User: A methionine sits on the target strand where my minibinder docks. The target is S-adenosylmethionine decarboxylase proenzyme from Acidaminococcaceae, possibly one domain of it.

Target: MLKTGLLVAADLYGCAEDALAQSALKSVLEEFAKAAHMYMQSIRTEQEDESNYGIYSICKAGHIILHVNYEKGFVSIDGFSCSEEADPEKLVRELCRFLSPDKMKLTYVDRGDFGKKADMKPRHRNKSRKITQMRNMTKRFGKLLIKPKSL

Starting binder: DEPVVITVEDIPGGAKSAAVRVTLESDDGTRTTDQTATARRNADGLNEVRVEFTAPADTRTITVEFEFQ

In silico complex, binder last:
Amino acid sequence: MLKTGLLVAADLYGCAEDALAQSALKSVLEEFAKAAHMYMQSIRTEQEDESNYGIYSICKAGHIILHVNYEKGFVSIDGFSCSEEADPEKLVRELCRFLSPDKMKLTYVDRGDFGKKADMKPRHRNKSRKITQMRNMTKRFGKLLIKPKSL
Amino acid sequence: DEPVVITVEDIPGGAKSAAVRVTLESDDGTRTTDQTATARRNADGLNEVRVEFTAPADTRTITVEFEFQ
């Protein structure tokens, strides 16, 4: 089965001022990443200027990146994983809950969905593309889209 | 087509609803719908809004914009 990635992006406006503190946000990010099975391997914080900092985390088969603007109360979040065990949507939801924005924009991008089975292999220049190995793939996009209980 | 349910818990204090815009992008184009989601208290005592829609199977990007009111 070919593994595809899921990107969940959030743009948060009017975030709670006390939630923007670097140490607080880094601490809850570690907690939320663990709960979402993102398997954080490293984390780095960078002060980008007086009003902006970023948090950059490498995860197993993914990453988590936040950019925070103190003056605007704005936070951008990228949660990405190729792992079926990881739940970047849960991670982003918990961060949104903690940051408590006045409004937000959530974007869900399924990576690799334009590729058919035949497109999902390396090309040998001047060679045939006849070799195919088929494996069932669990539903990627449907896993992200939480179905109501009565479904 | 895929049913989609998005729940946002612990919405900003005092908010009673959210204006919600859902944008679906596919090879065939872009579709946008608007709805109002009423805040309700869930079993954990948190105020939440819940958004439901159907996403066609060829959807590449789902965007949901919330403005709490």

How do they meet?

Advisor: The structures and binding effects described here are computed predictions, not measurements. Residues numbered up to 69 are the binder's here, and higher numbers are the target's. Binder I62, V64, F66 and F68 form backbone hydrogen bonds with target Y108, L106, M104 and D102. On the binder's first strand, V8 touches that methionine, M104, while E9 and D10 form salt bridges with R97.

User: What does T7W/I11P do? T7 grazes R93, and loop residue I11 has no steady contact.

Advisor: Predicted binding is much stronger, making this the running best. W7 lies against R93, S150 and L151, and P12 gains S100 and P101. The broad indole probably covers more surface while proline stiffens the loop, though their contributions cannot be separated.

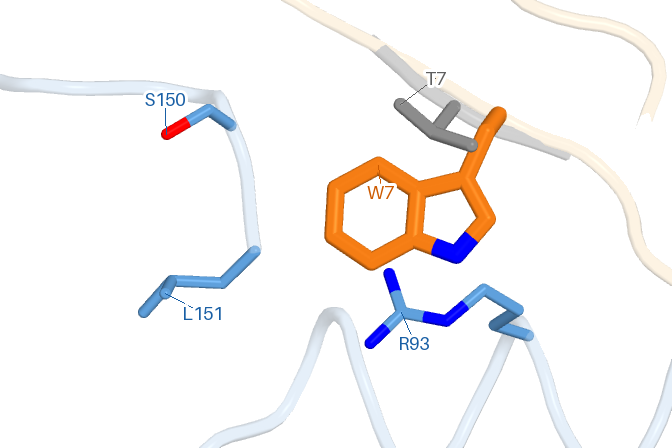
T7W near R93, S150 and L151, with the old side chain gray, the new orange and target residues blue. The close-ups each come from a single predicted structure, whose polar contacts are dashed; a bond that most other predictions lack is treated as absent in the text.

User: And P12F/T63L? P12 rests on S100 and P101, and T63 on K105.

Advisor: The model finds this variant far less likely to bind and cannot place it reliably. Losing proline may loosen the loop.

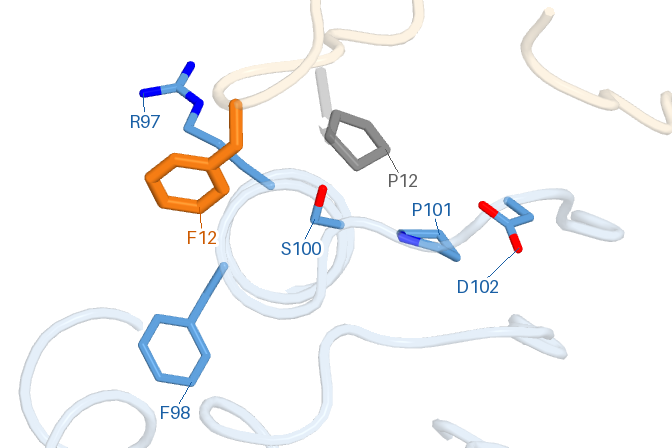
P12F near target S100 and P101.

User: What about D10R/L46M/A57R? D10 and L46 touch R97, while loop residue A57 has no stable partner.

Advisor: Predicted binding is stronger, and all three changes carry forward. The binder shifts: R10 meets S100 and hydrogen-bonds to the P101 backbone, P12 loses both contacts, and M46 stays on R97. Arginine's reach may suit this target loop.

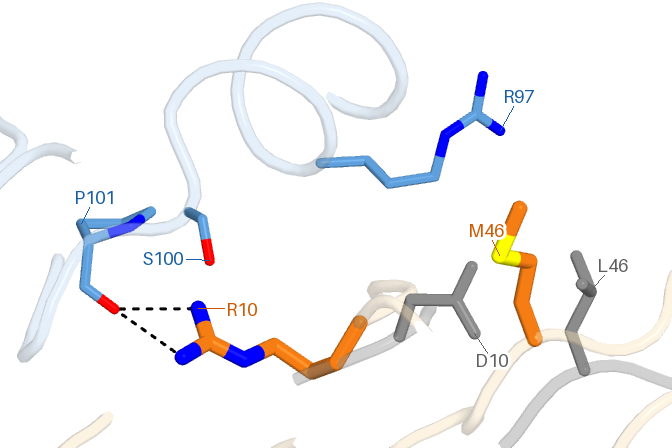
D10R/L46M with target R97, S100 and P101.

User: I6L/R60T? I6 sits against Y108, and R60 against D113.

Advisor: Modelled binding weakens. L6 keeps Y108, but T60 only skims D113 and its neighbours, suggesting that a long, positive side chain suits this acidic patch better.

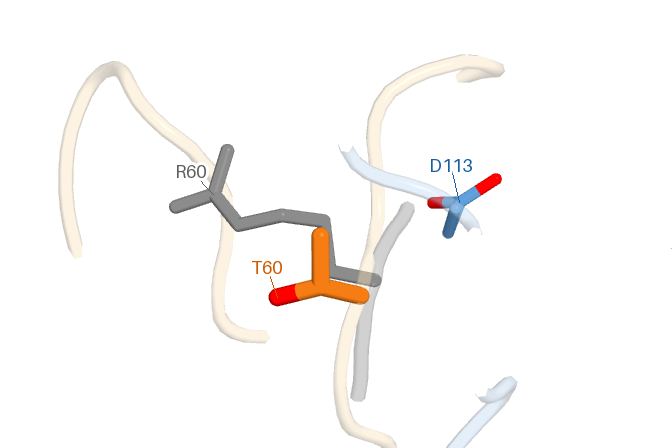
R60T beside target D113.

User: How does F66D/E67Q fare? F66 covers M104 and L106, and E67 touches K103.

Advisor: It is much less likely to bind, by the model. D66 touches K103 and M104 but loses L106, Q67 leaves K103, and F68 loses its backbone bond. A charge probably sits poorly on this hydrophobic patch.

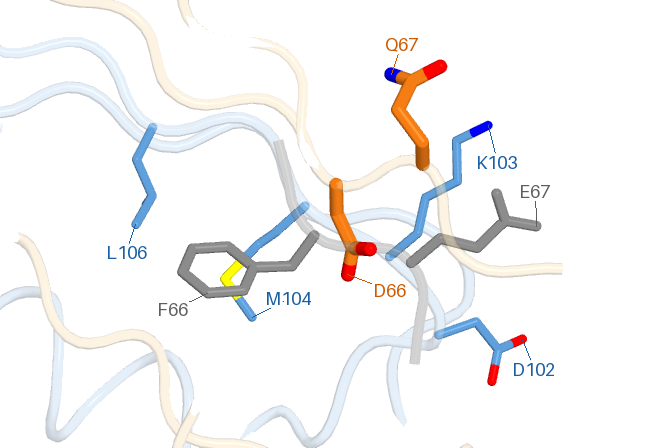
F66D/E67Q with target K103, M104 and L106.

User: T63 and E65 both lean on K105. What happens with T63E/E65R?

Advisor: Binding becomes far less likely in the model, with no dependable placement. R65 may repel the lysine.

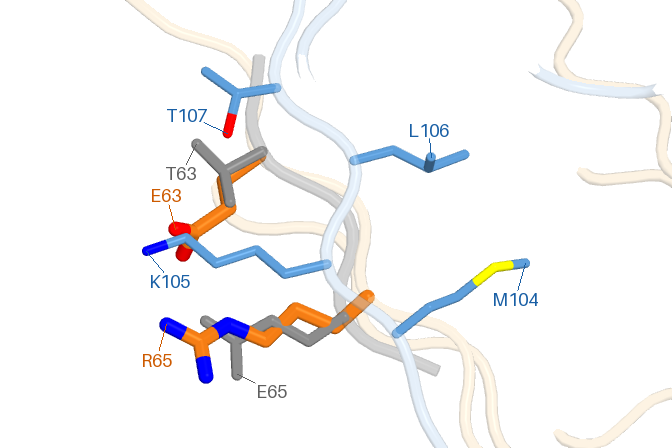
T63E/E65R near target K105, laid onto the earlier design's pose.

User: And F66L/F68D? Both phenylalanines touch M104 in the running best, and F66 also reaches L106.

Advisor: Predicted binding strengthens, so this becomes the running best. L66 rests on M104 and D68 on D102, both keeping their backbone bonds. In a shifted pose, E9 gains a backbone bond to R97, R10 reaches M104, and P11 meets S100. Less bulk may let the first strand settle closer.

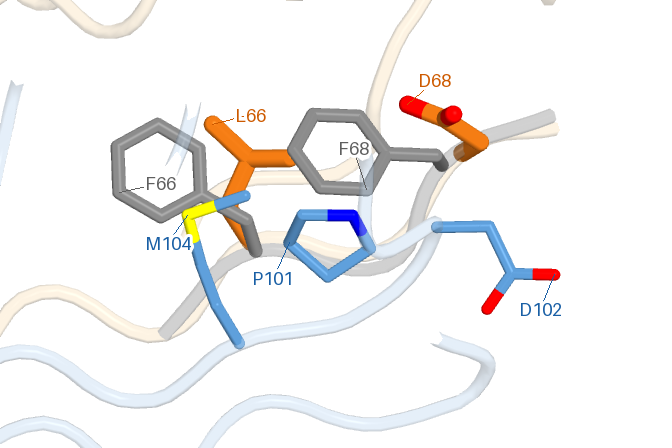
F66L/F68D near target D102 and M104, with the old binder laid onto the new pose.

User: W7E/R57A? W7 lies on R93, and R57 has no lasting contact.

Advisor: Computed binding is much weaker. E7 hardly reaches R93, the pose shifts, E9 loses its backbone bond, and R10 leaves S100 and M104. An opposite charge apparently cannot replace the ring's packing against arginine.

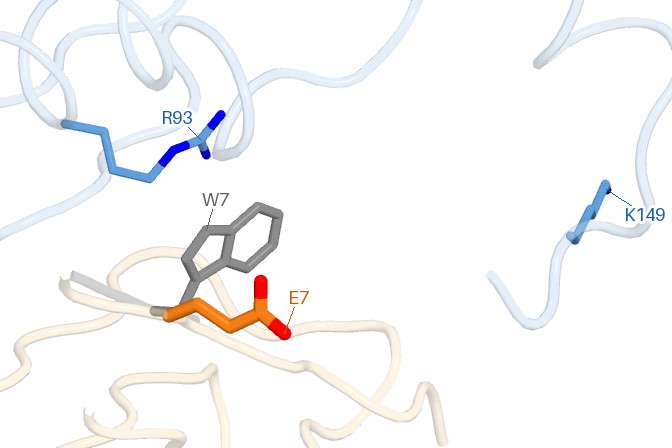
W7E near target R93 and K149.

User: What of W7K/T61I? Again W7 covers R93, while T61 brushes T107, Y108 and V109.

Advisor: Predicted binding is weaker. I61 settles on V109, but K7 only grazes R93, and R60 loses a backbone bond to D110. Losing the indole probably outweighs the added packing.

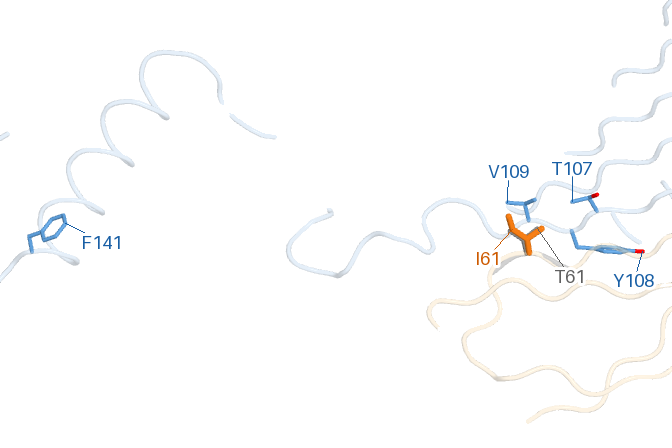
T61I near target T107, Y108 and V109.

User: P11I/L66F restores two starting residues, where P11 touches S100 and L66 touches M104. What follows?

Advisor: Modelled binding is far weaker. F66 regains L106, but I11 scarcely meets S100, and E9's backbone bond and R10's packing on S100 and M104 disappear. Added bulk, a looser loop or both may displace the first strand.

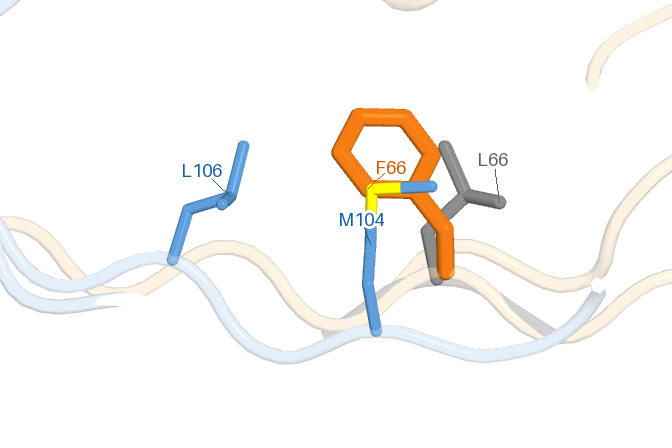
L66F with target M104 and L106.

User: W7L/E48T? W7 contacts R93, and E48 has no steady partner.

Advisor: The model makes binding much less likely. L7 only skims E89 and R93, T48 finds no partner, and E9 and R10 lose contacts. Hydrophobicity alone seems insufficient at position 7.

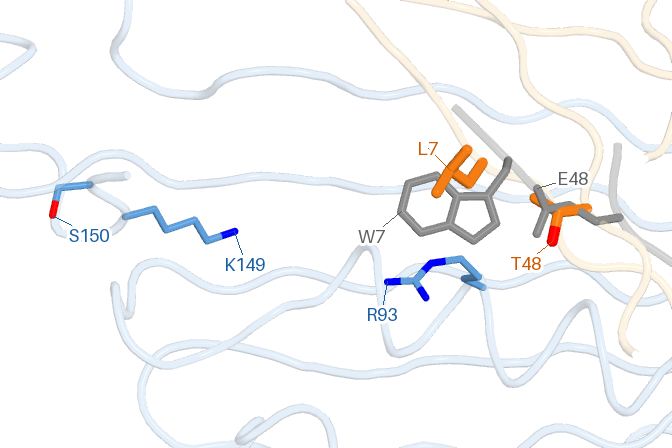
W7L/E48T with target R93, K149 and S150.

User: And E48D/E67Q? Of these, only E67 has a steady contact, with K103.

Advisor: Predicted binding is much weaker. The binder docks differently, with D48 forming a salt bridge to R97 and Q67 off K103. Both variants with Q67 lose that lysine, suggesting the negative charge helps.

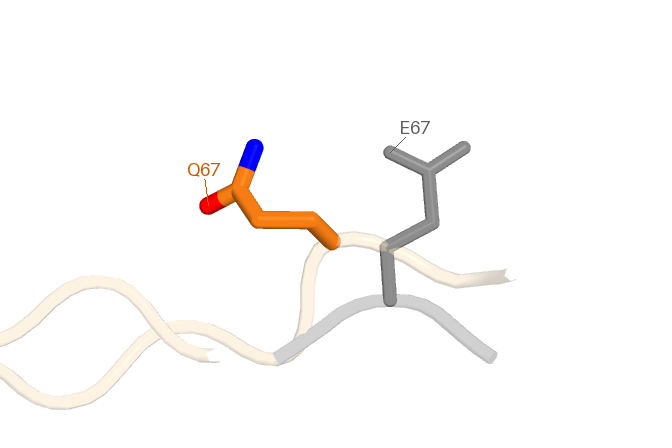
E67Q, with the old binder laid onto the new pose.

User: What about W7E/R10E? W7 meets R93, and R10 spans S100, P101 and M104.

Advisor: This variant is far less likely to bind, by the model, and has no convincing pose. Losing both the ring and arginine's hydrogen-bond donors plausibly explains it.

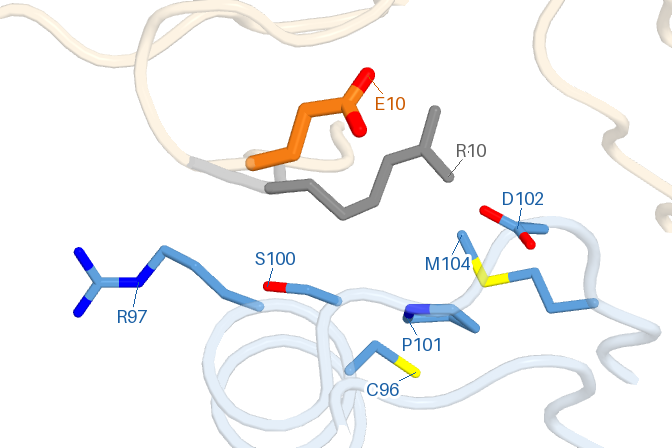
R10E near target S100, P101 and M104.

User: T61V/V64W? T61 lightly touches V109 and its neighbours, and V64 pairs with the L106 backbone.

Advisor: Computed binding weakens. V61 gains packing on V109 and W64 on L106, but E9's backbone bond goes. The large ring may disturb the fit nearby.

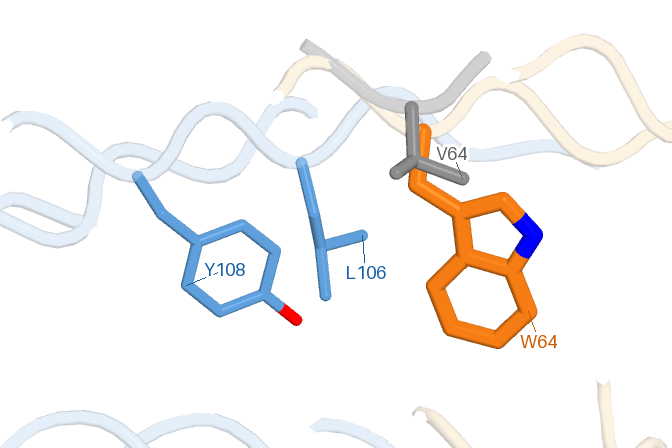
V64W with target L106 and Y108.

User: How about R10K/I62W/E67Y? R10 spans S100, P101 and M104, I62 lies on Y108, and E67 on K103.

Advisor: Much weaker binding is predicted. W62 and Y67 keep those partners in a shifted pose, but K10 retains only the hydrogen bond to P101. Lysine may lack arginine's flat packing surface, though either new ring could share the blame.

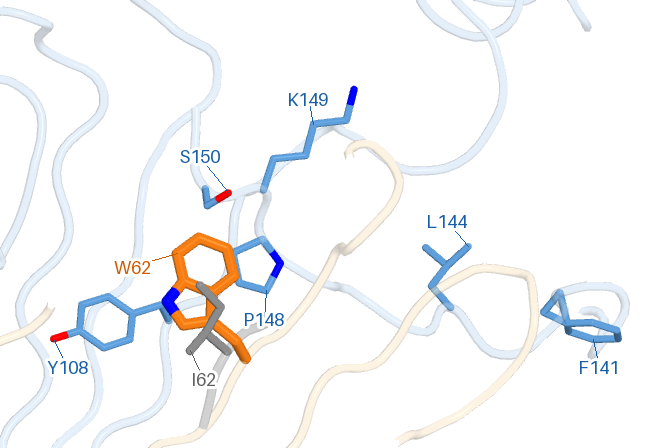
I62W near target Y108, F141 and L144.

User: I6G/P56V? I6 touches Y108, and loop residue P56 has no regular partner.

Advisor: Modelled binding is far weaker. Neither new residue holds a contact, and the binder shifts. Glycine removes the packing against tyrosine and probably loosens the strand.

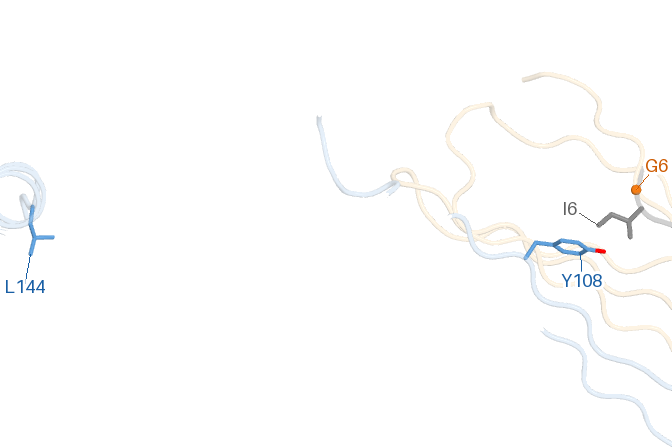
I6G near target Y108 and L144.

User: Neither V4 nor R57 steadily touches the target. What does V4M/R57I do?

Advisor: It makes predicted binding much weaker. M4 and I57 have no steady contacts either, so the interface does not explain this result.

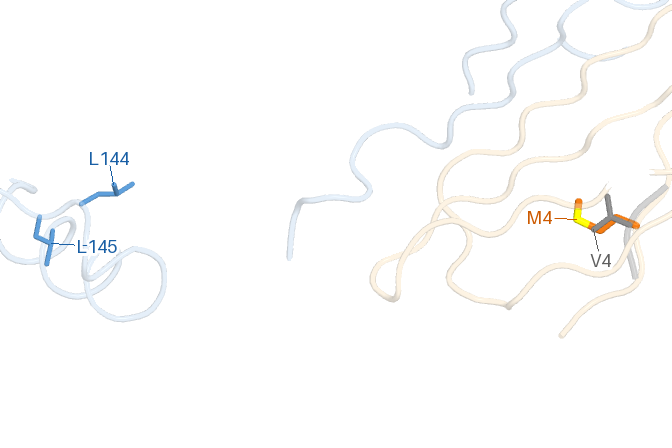
V4M near target L144 and L145.

User: And D27N/L66Y? Loop residue D27 lacks a stable contact, and L66 sits on M104.

Advisor: By the model, binding is much less likely. N27 stays unengaged and Y66 keeps M104, but E9 and R10 lose the same contacts as with P11I/L66F. An aromatic ring here may crowd the first strand.

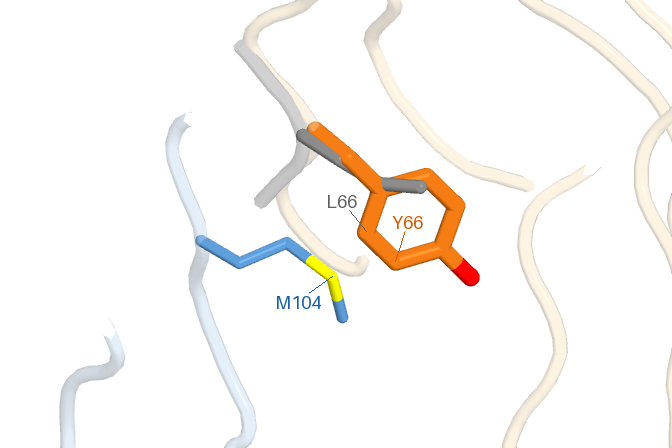
L66Y beside target M104.

User: R10D/R57A? R10 touches S100, P101 and M104, while R57 has no steady partner.

Advisor: The model finds binding far less likely and settles on no pose. Aspartate probably cannot replace arginine's reach or its hydrogen bond, although losing R57 may also matter.

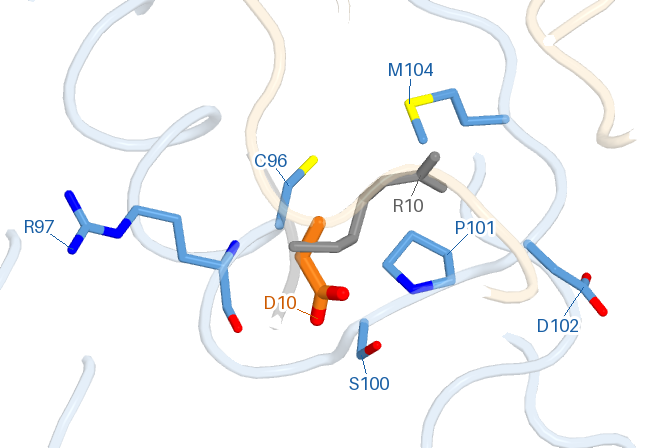
R10D near target S100, P101 and M104, laid onto the earlier design's pose.

User: Which design is best overall?

Advisor: The one carrying T7W/D10R/I11P/L46M/A57R/F66L/F68D. Its predicted binding is much stronger than the start's, and its interface is modelled confidently.

Final binder: DEPVVIWVERPPGGAKSAAVRVTLESDDGTRTTDQTATARRNADGMNEVRVEFTAPRDTRTITVELEDQ

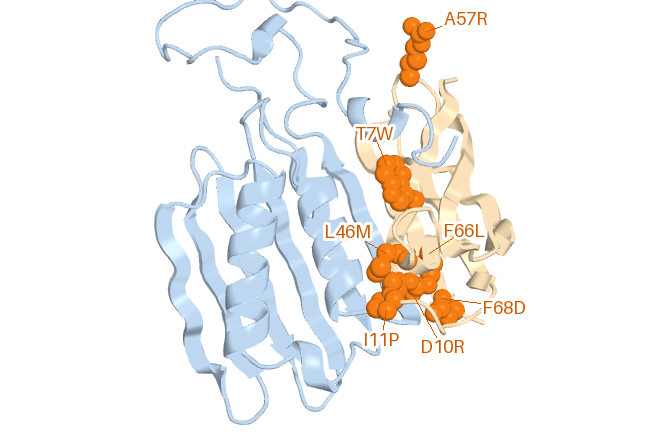
The final complex, with the target pale blue, the binder pale orange and changed side chains as orange spheres.

User: What does this target want from a binder?

Advisor: The predictions favor a strand paired with the target's D102 to D110 backbone, through binder positions 60, 62, 64, 66 and 68. They favor aliphatic side chains at 6 and 62 against Y108 and at 8 and 66 against M104, glutamates at 65 and 67 beside K105 and K103, and arginine at 60 near D113. Alongside, they favor tryptophan at 7 on R93, glutamate at 9 on R97, and arginine at 10 followed by proline at the S100 and P101 loop.

Because changes come in groups, these preferences are inferences. The predictions argue against smaller side chains at 7, acids at 10, glycine at 6, tryptophan at 64, and aspartate or aromatic rings at 66. Every variant that removes R57 also has much poorer predicted binding, so a position without contacts is not necessarily free to change.